The target is a bacterial hemerythrin-like domain-containing protein.

Target sequence: MLAQEFTQLFREEHRQVRDLLLDLQQAFERRDNTQAQQIVQRIAELTGPHFRYEEESVYPALIGIFGEEYVSKLLSDHDRVIASARRLVALAQTNPLGEAEVQEARALIRSVLPHVSDCDGLSIMVERLPEEQVSGILATRAHALSEGIDLMRWASEVRQRRVN

Starting minibinder: SSELLREFISDVGEFVKNTKEMIDKLIQQIRKKIEEFERNGSSSDLEEIIELFIALIKLIEHFLENLIDMLIEFIRELERERRRRQ

The two are predicted to dock like this:
């Protein structure tokens, strides 16, 4: 019951991110700066809380199943997504968009899309966790959503603390 | 559209590579639980093996769903490219 609820929420968030990334690609292809800016902001708003609860609760809980090396790979994937998102924000503000900018944005988006699809199945492994852990994950998710810190702000705060 | 096809093949390749890694880890868990069952023979070990196998089937089903979605989006990209050229 709780695990199926988490799975549905988790997959829906990934579906939303995937759909927004595809919409963003089309906005860049049309060279529509206003739409690209709006869509990249929506992506940042969705992925901020999503990455946060993954890193704070889902990924630590999966170490026992997949090991530290696999979880470290997931965190590295997040670093690449954050870097790509920062660059996409900058590209959306570049006016006019030329062919080079459109191709760069396309490449960045394509580098992110497989991560969204391949990690979506992690929810099936969360279903193997004790109900108490799933409840804790859902509580962490609720907290991250309530604070609503977008990806750029959250990443800046968290990644900077790690360096220090 | 040869560029679109190359991009699609690359995306599928990366997706399949990462999904295989997840499947392999789940299979490792199944093998580990089978070894425990062989030592102890408990019904709870057998129940967990069944649950892990169900999880494996669900993971494969989800993998196939994502591949279909990737193919559908590739077809949509081909249609959009065709429209832009007219």
């Amino acid at each position: 019951m709780l695990a199926q609820e988490f799975t549905q929420l988790f997959r829906e968030e990934h579906r939303q991110v995937r759909d927004l990334l595809l919409d963003l690609q089309q906005a860049f292809e049309r060279r529509d700066n206003t739409q690209a800016q709006q869509i990249v902001q929506r992506i940042a708003e969705l992925t901020g809380p999503h990455f946060r609860y993954e890193e704070e609760s889902v990924y630590p809980a999966l170490i026992g199943i997949f090991g530290e090396e696999y979880v470290s790979k997931l965190l590295s994937d997040h670093d690449r997504v954050i870097a790509s998102a920062r660059r996409l924000v900058a590209l959306a503000q570049t006016n006019p968009l030329g062919e080079a900018e459109v191709q760069e944005a396309r490449a960045l988006i394509r580098s992110v899309l497989p991560h969204v699809s391949d990690c979506d199945g992690l929810s099936i492994m969360v279903e193997r966790l004790p109900e108490e852990q799933v409840s804790g994950i859902l509580a962490t998710r609720a907290h991250a959503l309530s604070e609503g810190i977008d990806l750029m702000r959250w990443a800046s705060e968290v990644r900077q603390r790690r360096v220090n | 559209s040869s560029e679109l096809l190359r991009e699609f093949i690359s995306d599928v390749g990366e997706f399949v590579k990462n999904t295989k890694e997840m499947i392999d880890k789940l299979i490792q868990q199944i093998r580990k639980k089978i070894e425990e069952f062989e030592r102890n023979g408990s019904s709870s070990d057998l129940e967990e093996i069944i649950e892990l196998f169900i999880a494996l089937i669900k993971l494969i089903e989800h993998f196939l769903e994502n591949l279909i979605d990737m193919l559908i989006e590739f077809i949509r990209e081909l249609e959009r490219e065709r429209r832009r050229r007219q």

All structures and outcomes here are computed predictions; none was measured.

## Mutant 1: L59G

The L59G variant was predicted to lose affinity, so the starting design remained the template, the design to beat. Leu59, on the binder's second helix, had rested against the target's Gly121 and Ile124, whereas glycine only grazed Ile124. Removing the side chain probably left a hollow, and glycine also tends to destabilize helices.

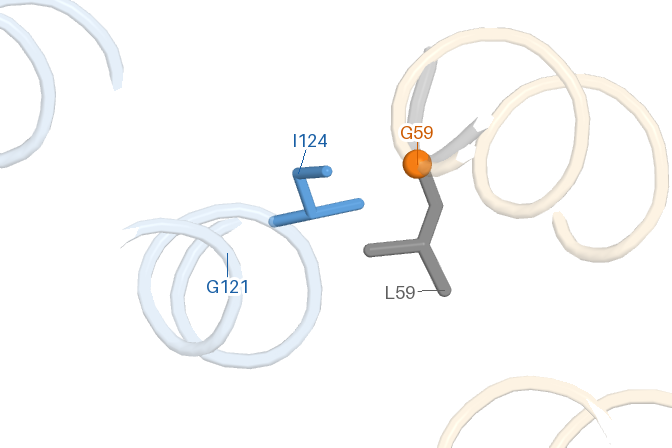
L59G beside the target's Gly121 and Ile124, with the old side chain gray, the new one orange and target residues blue. Dashes in these pictures mark polar contacts in a single prediction; the text follows the consensus of the predictions, so the two can differ.

## Mutant 2: E14Q

Modelling E14Q suggested unchanged binding, and the template stood. Glu14, on the binder's first helix, had leaned on the target's Pro114, which glutamine hardly reached. Neither that contact nor the charge seemed to matter much.

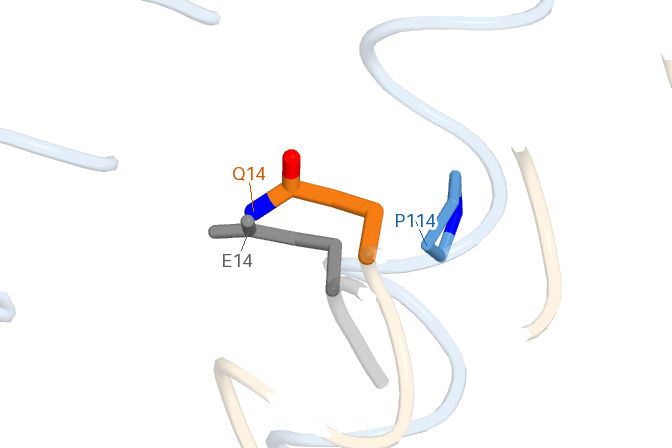
E14Q and the target's Pro114.

## Mutant 3: D11W/K25M/E48D

D11W/K25M/E48D came out equivalent to the template in predicted binding and was not kept. Trp11 traded a salt bridge with the target's Arg110 for packing against Arg18, Leu113 and Pro114. Met25 touched the target's Tyr70 as well as Phe66, while the shorter Asp48 lost the bridge to its Arg128. Gains and losses may have cancelled.

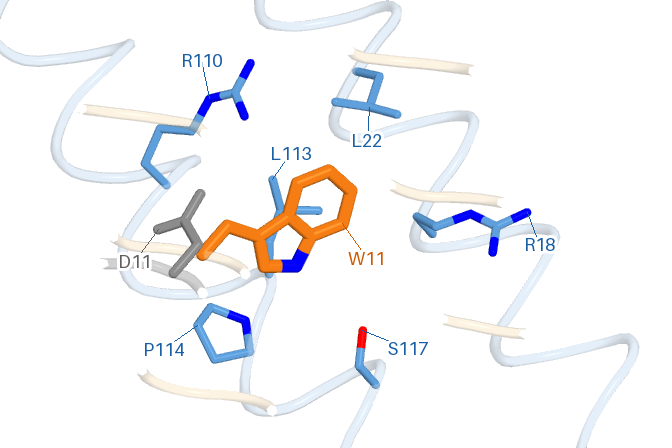
D11W among the target's Arg18, Arg110, Leu113 and Pro114.

## Mutant 4: N18L

For N18L, expected binding was stronger than the template's. Asn18, on the first helix, had hydrogen-bonded to the target's Lys73 and Asp118. Leucine gave up those bonds and lay against His115 and Asp118, while the backbone of the binder's Thr19 gained a hydrogen bond to Asp118. Snug nonpolar packing apparently outweighed the polar contacts. This became the template.

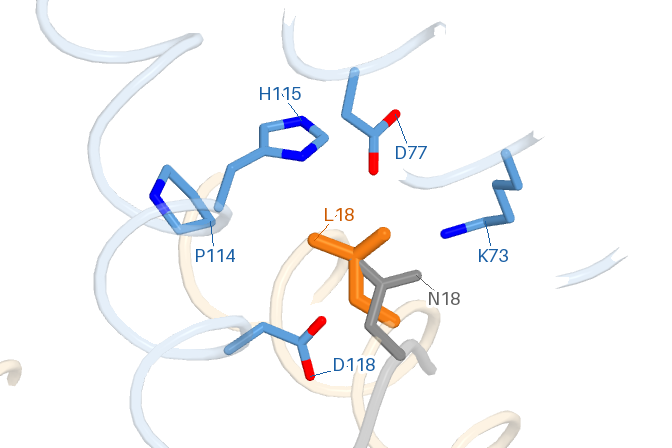
N18L with the target's Lys73, His115 and Asp118.

## Mutant 5: D69Q

Following D69Q, the modelled complex showed essentially unchanged binding, and the mutation was dropped. Neither side chain at this second-helix position held a steady contact with the target, which probably explains the indifference.

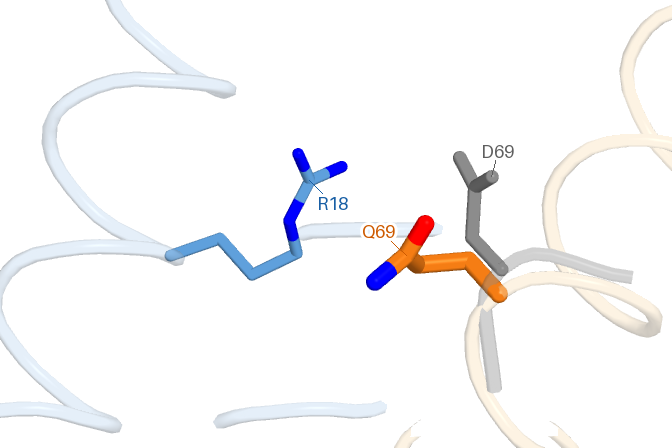
D69Q and the target's Arg18.

## Mutant 6: M22Y

M22Y was predicted to lose a great deal of affinity and was discarded. The binder's Met22 had nestled among the target's Phe66, Asp118, Gly121 and Leu122. Tyrosine kept these neighbours, reached Tyr70 and hydrogen-bonded to Asp118, but the bonds from the binder's Thr19 and Asn66 disappeared. The rigid ring may have fitted poorly where flexible methionine could adapt.

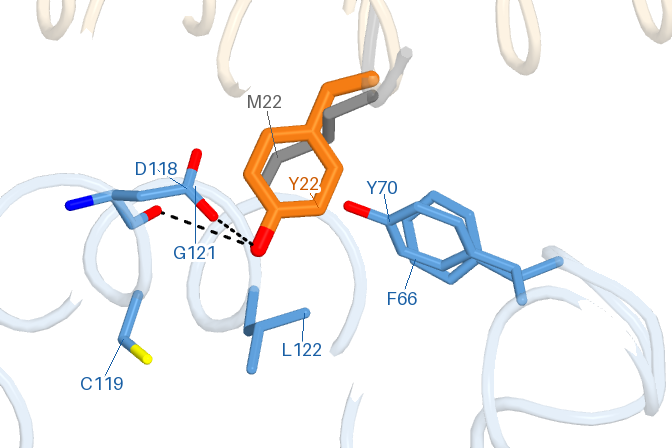
M22Y among the target's Phe66, Tyr70, Asp118, Gly121 and Leu122.

## Mutant 7: F15T/A55S/H62Q

Modelling F15T/A55S/H62Q suggested much poorer binding, so the template stayed. Phe15 had covered the target's Ser117 and Asp118, a surface the small threonine largely vacated. Ser55 hydrogen-bonded to the target's Arg128. Gln62 touched its Arg11 and Asp120 but lost histidine's contacts with Gly121 and Ile124. Lost packing is a plausible cause, though no mutation was isolated here.

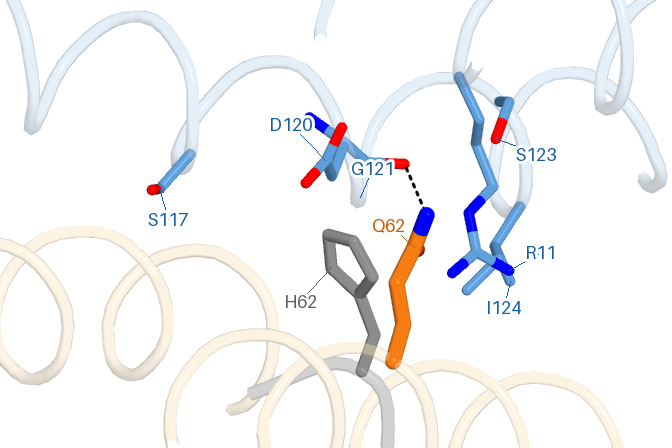
H62Q near the target's Arg11, Asp120, Gly121 and Ile124.

## Mutant 8: A55R/E73F/E77D

A55R/E73F/E77D was far weaker than the template in the prediction and was set aside. Arg55 formed a salt bridge with the target's Glu127, Phe73 added its Leu113 to an existing Leu22 contact, and Asp77 kept glutamate's bonds to its Gln25, Arg106 and Arg110. These contacts do not explain the drop, although the binder's Glu14, Leu18 and Thr19 all lost contacts on the other helix.

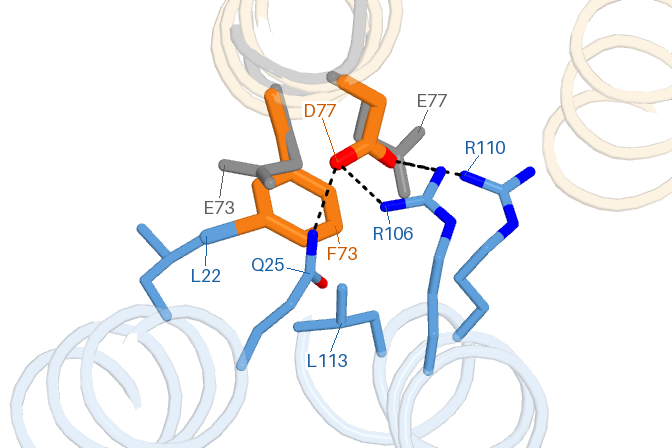
E77D and E73F, with the old binder laid onto the new pose, by the target's Leu22, Gln25, Arg106, Arg110 and Leu113.

## Mutant 9: N66K

With N66K, expected binding was stronger than the template's. The binder's Asn66 had hydrogen-bonded to the backbone of the target's Ser117. Lysine still lay along Ser117 but reached on to form a salt bridge with Asp120, so its length and positive charge probably both helped. The new template carried N18L/N66K.

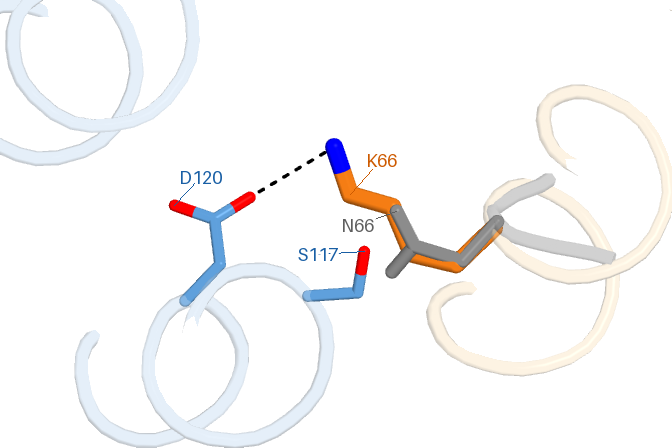
N66K with the target's Ser117 and Asp120.

## Mutant 10: K58F

Following K58F, modelled binding was severely impaired, and the binder's Lys58 was retained. Both side chains lay against the target's Ile124, so direct contacts say little about why. Lysine may better suit the nearby target Glu127, its partner in the starting design. The binder's His62 also lost its hydrogen bond to the target's Asp120.

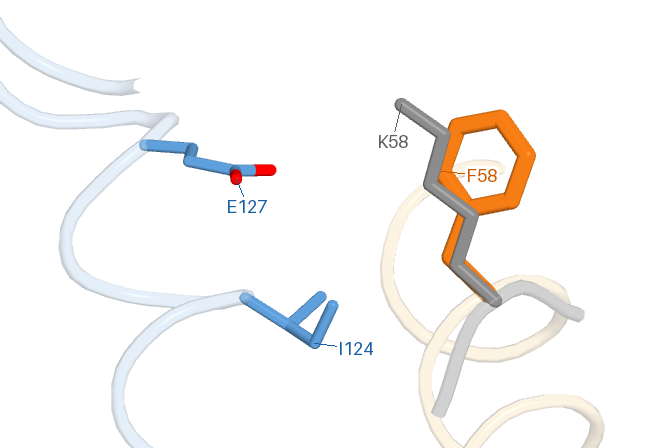
K58F beside the target's Ile124 and Glu127.

## Mutant 11: L26V/Q29Y/H62N

The L26V/Q29Y/H62N variant was predicted to gain affinity. Val26 kept leucine's contact with the target's Met125 and added Phe66, while Tyr29 settled against its Ile65, which glutamine had only brushed. Asn62 exchanged histidine's packing and Asp120 hydrogen bond for a hydrogen bond to the target's Arg11. Better coverage of the hydrophobic patch may have helped, but the credit cannot be divided. All three mutations joined the template.

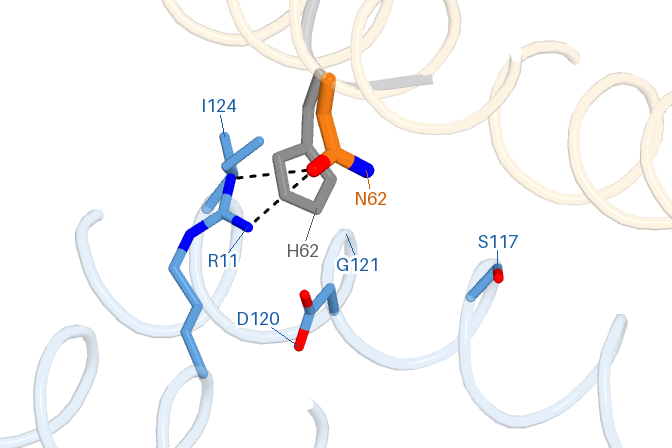
H62N near the target's Arg11, Asp120 and Ile124.

## Mutant 12: M22Q/L59A/E65M

Modelling M22Q/L59A/E65M suggested far poorer binding, and none was kept. Gln22 hydrogen-bonded to the target's Tyr70 and Asp118 but left Gly121 and Leu122. Ala59 also withdrew from that glycine and scarcely reached the target's Ile124, while Met65 found no steady partner. Lost nonpolar packing would fit the earlier single mutants at binder positions 22 and 59.

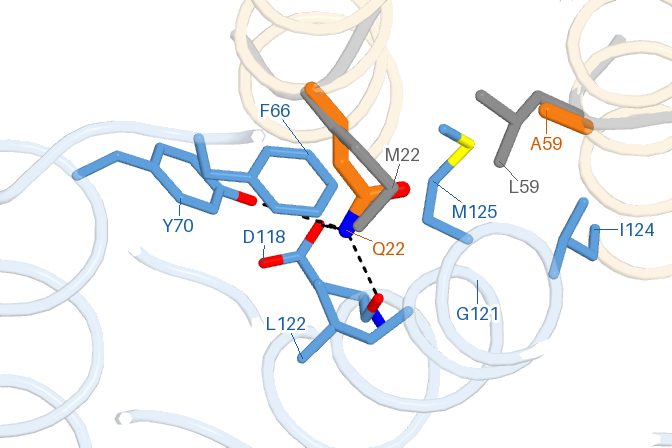
M22Q and L59A around the target's Phe66, Tyr70, Asp118, Gly121, Leu122 and Ile124.

## Mutant 13: E7D/K25R/E51L

E7D/K25R/E51L matched the template in predicted binding and was not adopted. Asp7 preserved the salt bridges to the target's Arg106 and Arg110. Arg25 stayed against its Phe66 and Tyr70 and gained a bridge to Glu69, but approached the like-charged Lys73. Leu51 still touched the target's Arg128 without the bridge. These charge changes may have offset one another.

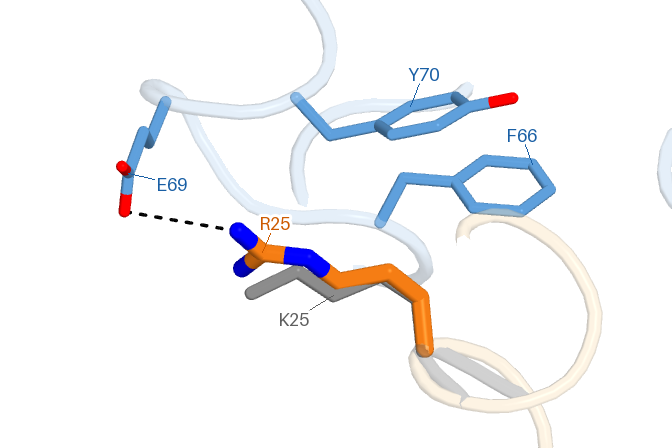
K25R with the target's Phe66, Glu69 and Tyr70.

## Mutant 14: A55S

For A55S, expected binding was on par with the template's, and alanine stayed. It had only skimmed the target, whereas serine touched the target's Met125 and hydrogen-bonded to Arg128, to no evident benefit. This hints that F15T or H62Q drove the loss in mutant 7, although the template had since changed.

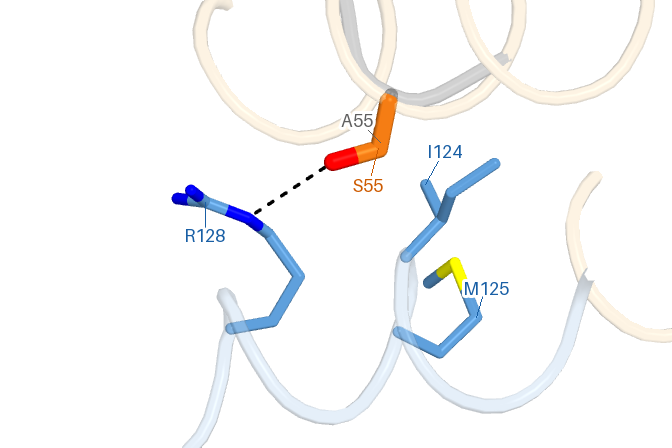
A55S beside the target's Ile124, Met125 and Arg128.

## Mutant 15: L18I

Following L18I, the modelled complex showed impaired binding, so leucine remained. Isoleucine kept the target's His115 and Asp118 but lost Pro114, and the backbone bond from the binder's Thr19 to Asp118 vanished. Being nonpolar was apparently not enough; branching next to the backbone probably fitted this surface less well.

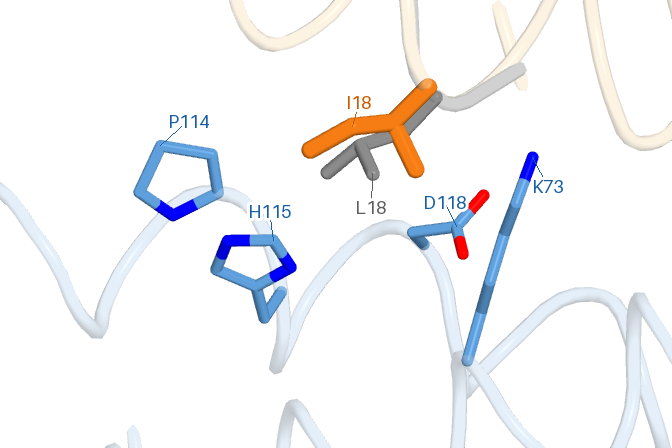
L18I with the target's Pro114, His115 and Asp118.

## Mutant 16: E7D

The E7D variant was predicted to keep the template's affinity and was not carried forward. The shorter acid still bridged to the target's Arg106 and touched Arg110, though without a salt bridge to the latter. Either acid seemed adequate near the start of the binder's first helix.

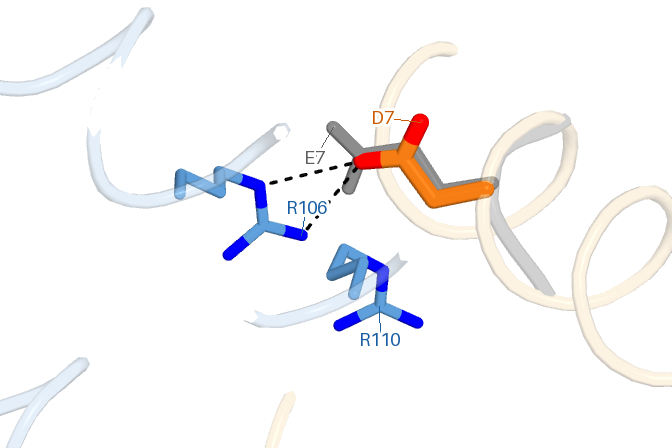
E7D with the target's Arg106 and Arg110.

## Mutant 17: D11E/K25R/M70I

Modelling D11E/K25R/M70I suggested unchanged binding, and the template stood. Glu11 kept the bridge to the target's Arg110 and reached Leu113 and Pro114. Arg25 again paired with the target's Glu69 near Lys73, and hydrogen-bonded to the Phe66 backbone. Ile70, like methionine, only grazed the target's Arg18. The extra contacts brought no apparent net gain.

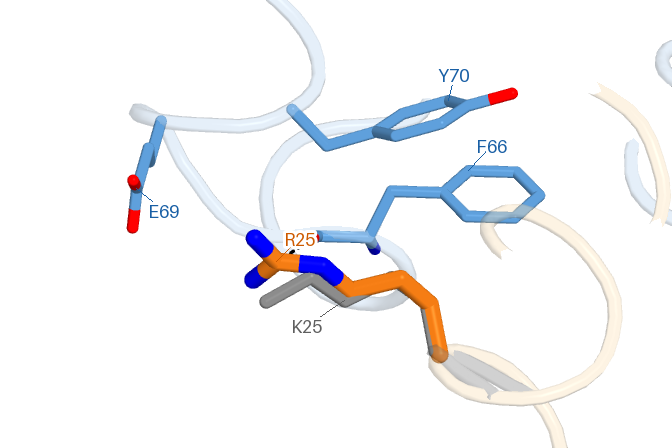
K25R against the target's Phe66, Glu69 and Tyr70.

## Mutant 18: F15K/L59I/K66L

F15K/L59I/K66L was far weaker than the template in the prediction and was discarded. Lys15 replaced aromatic packing with a salt bridge to the target's Asp118, which lost its hydrogen bonds to the binder's Thr19. Ile59 shifted from the target's Gly121 toward Met125, and Leu66 could not bridge to its Asp120. Any of these could have contributed.

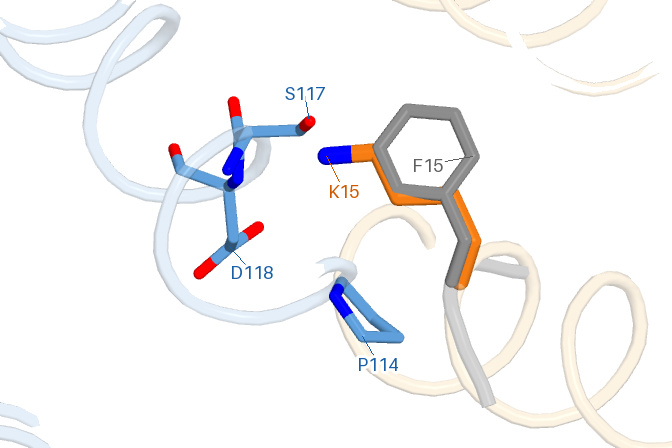
F15K near the target's Pro114, Ser117 and Asp118.

## What the predictions favor

The best design was mutant 11, carrying N18L/L26V/Q29Y/H62N/N66K, with a confidently modelled interface and far better predicted binding than the start.

Final sequence: SSELLREFISDVGEFVKLTKEMIDKVIQYIRKKIEEFERNGSSSDLEEIIELFIALIKLIENFLEKLIDMLIEFIRELERERRRRQ

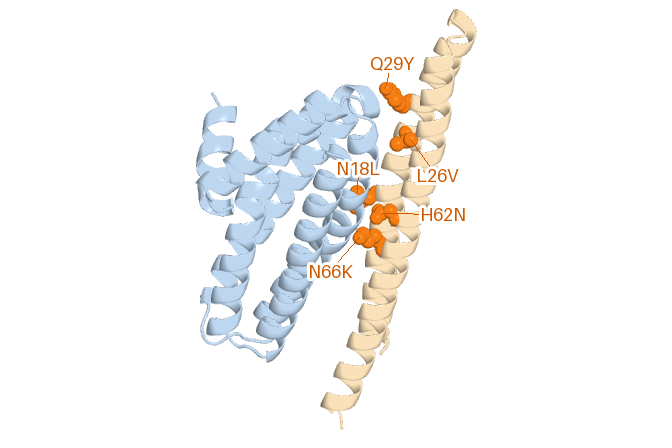
The final complex, with the target pale blue, the binder pale orange and side chains that differ from the start as orange spheres.

The predictions favored close-fitting nonpolar side chains along the target's Pro114 to Met125 stretch: binder Leu18 over Pro114, His115 and Asp118, Met22 between Phe66 and Leu122, and Leu59 against Gly121 and Ile124. Binder Phe15 probably belongs with them, though it was only changed in combination. Lysine was preferred at binder position 66, facing the target's Asp120, and at 58, near its Glu127. Val26 and Tyr29 over the target's Ile65, Phe66 and Met125 were supported only as a group with Asn62.

Acidic binder residues faced the target's Arg106, Arg110 and Arg128, but the changes tried at binder positions 7, 11, 14, 25, 48, 51 and 69 made little net difference. The predictions argued against aromatic rings at binder positions 22 and 58, isoleucine at 18 and glycine at 59, and gave no reason to trade well-fitted packing for extra hydrogen bonds.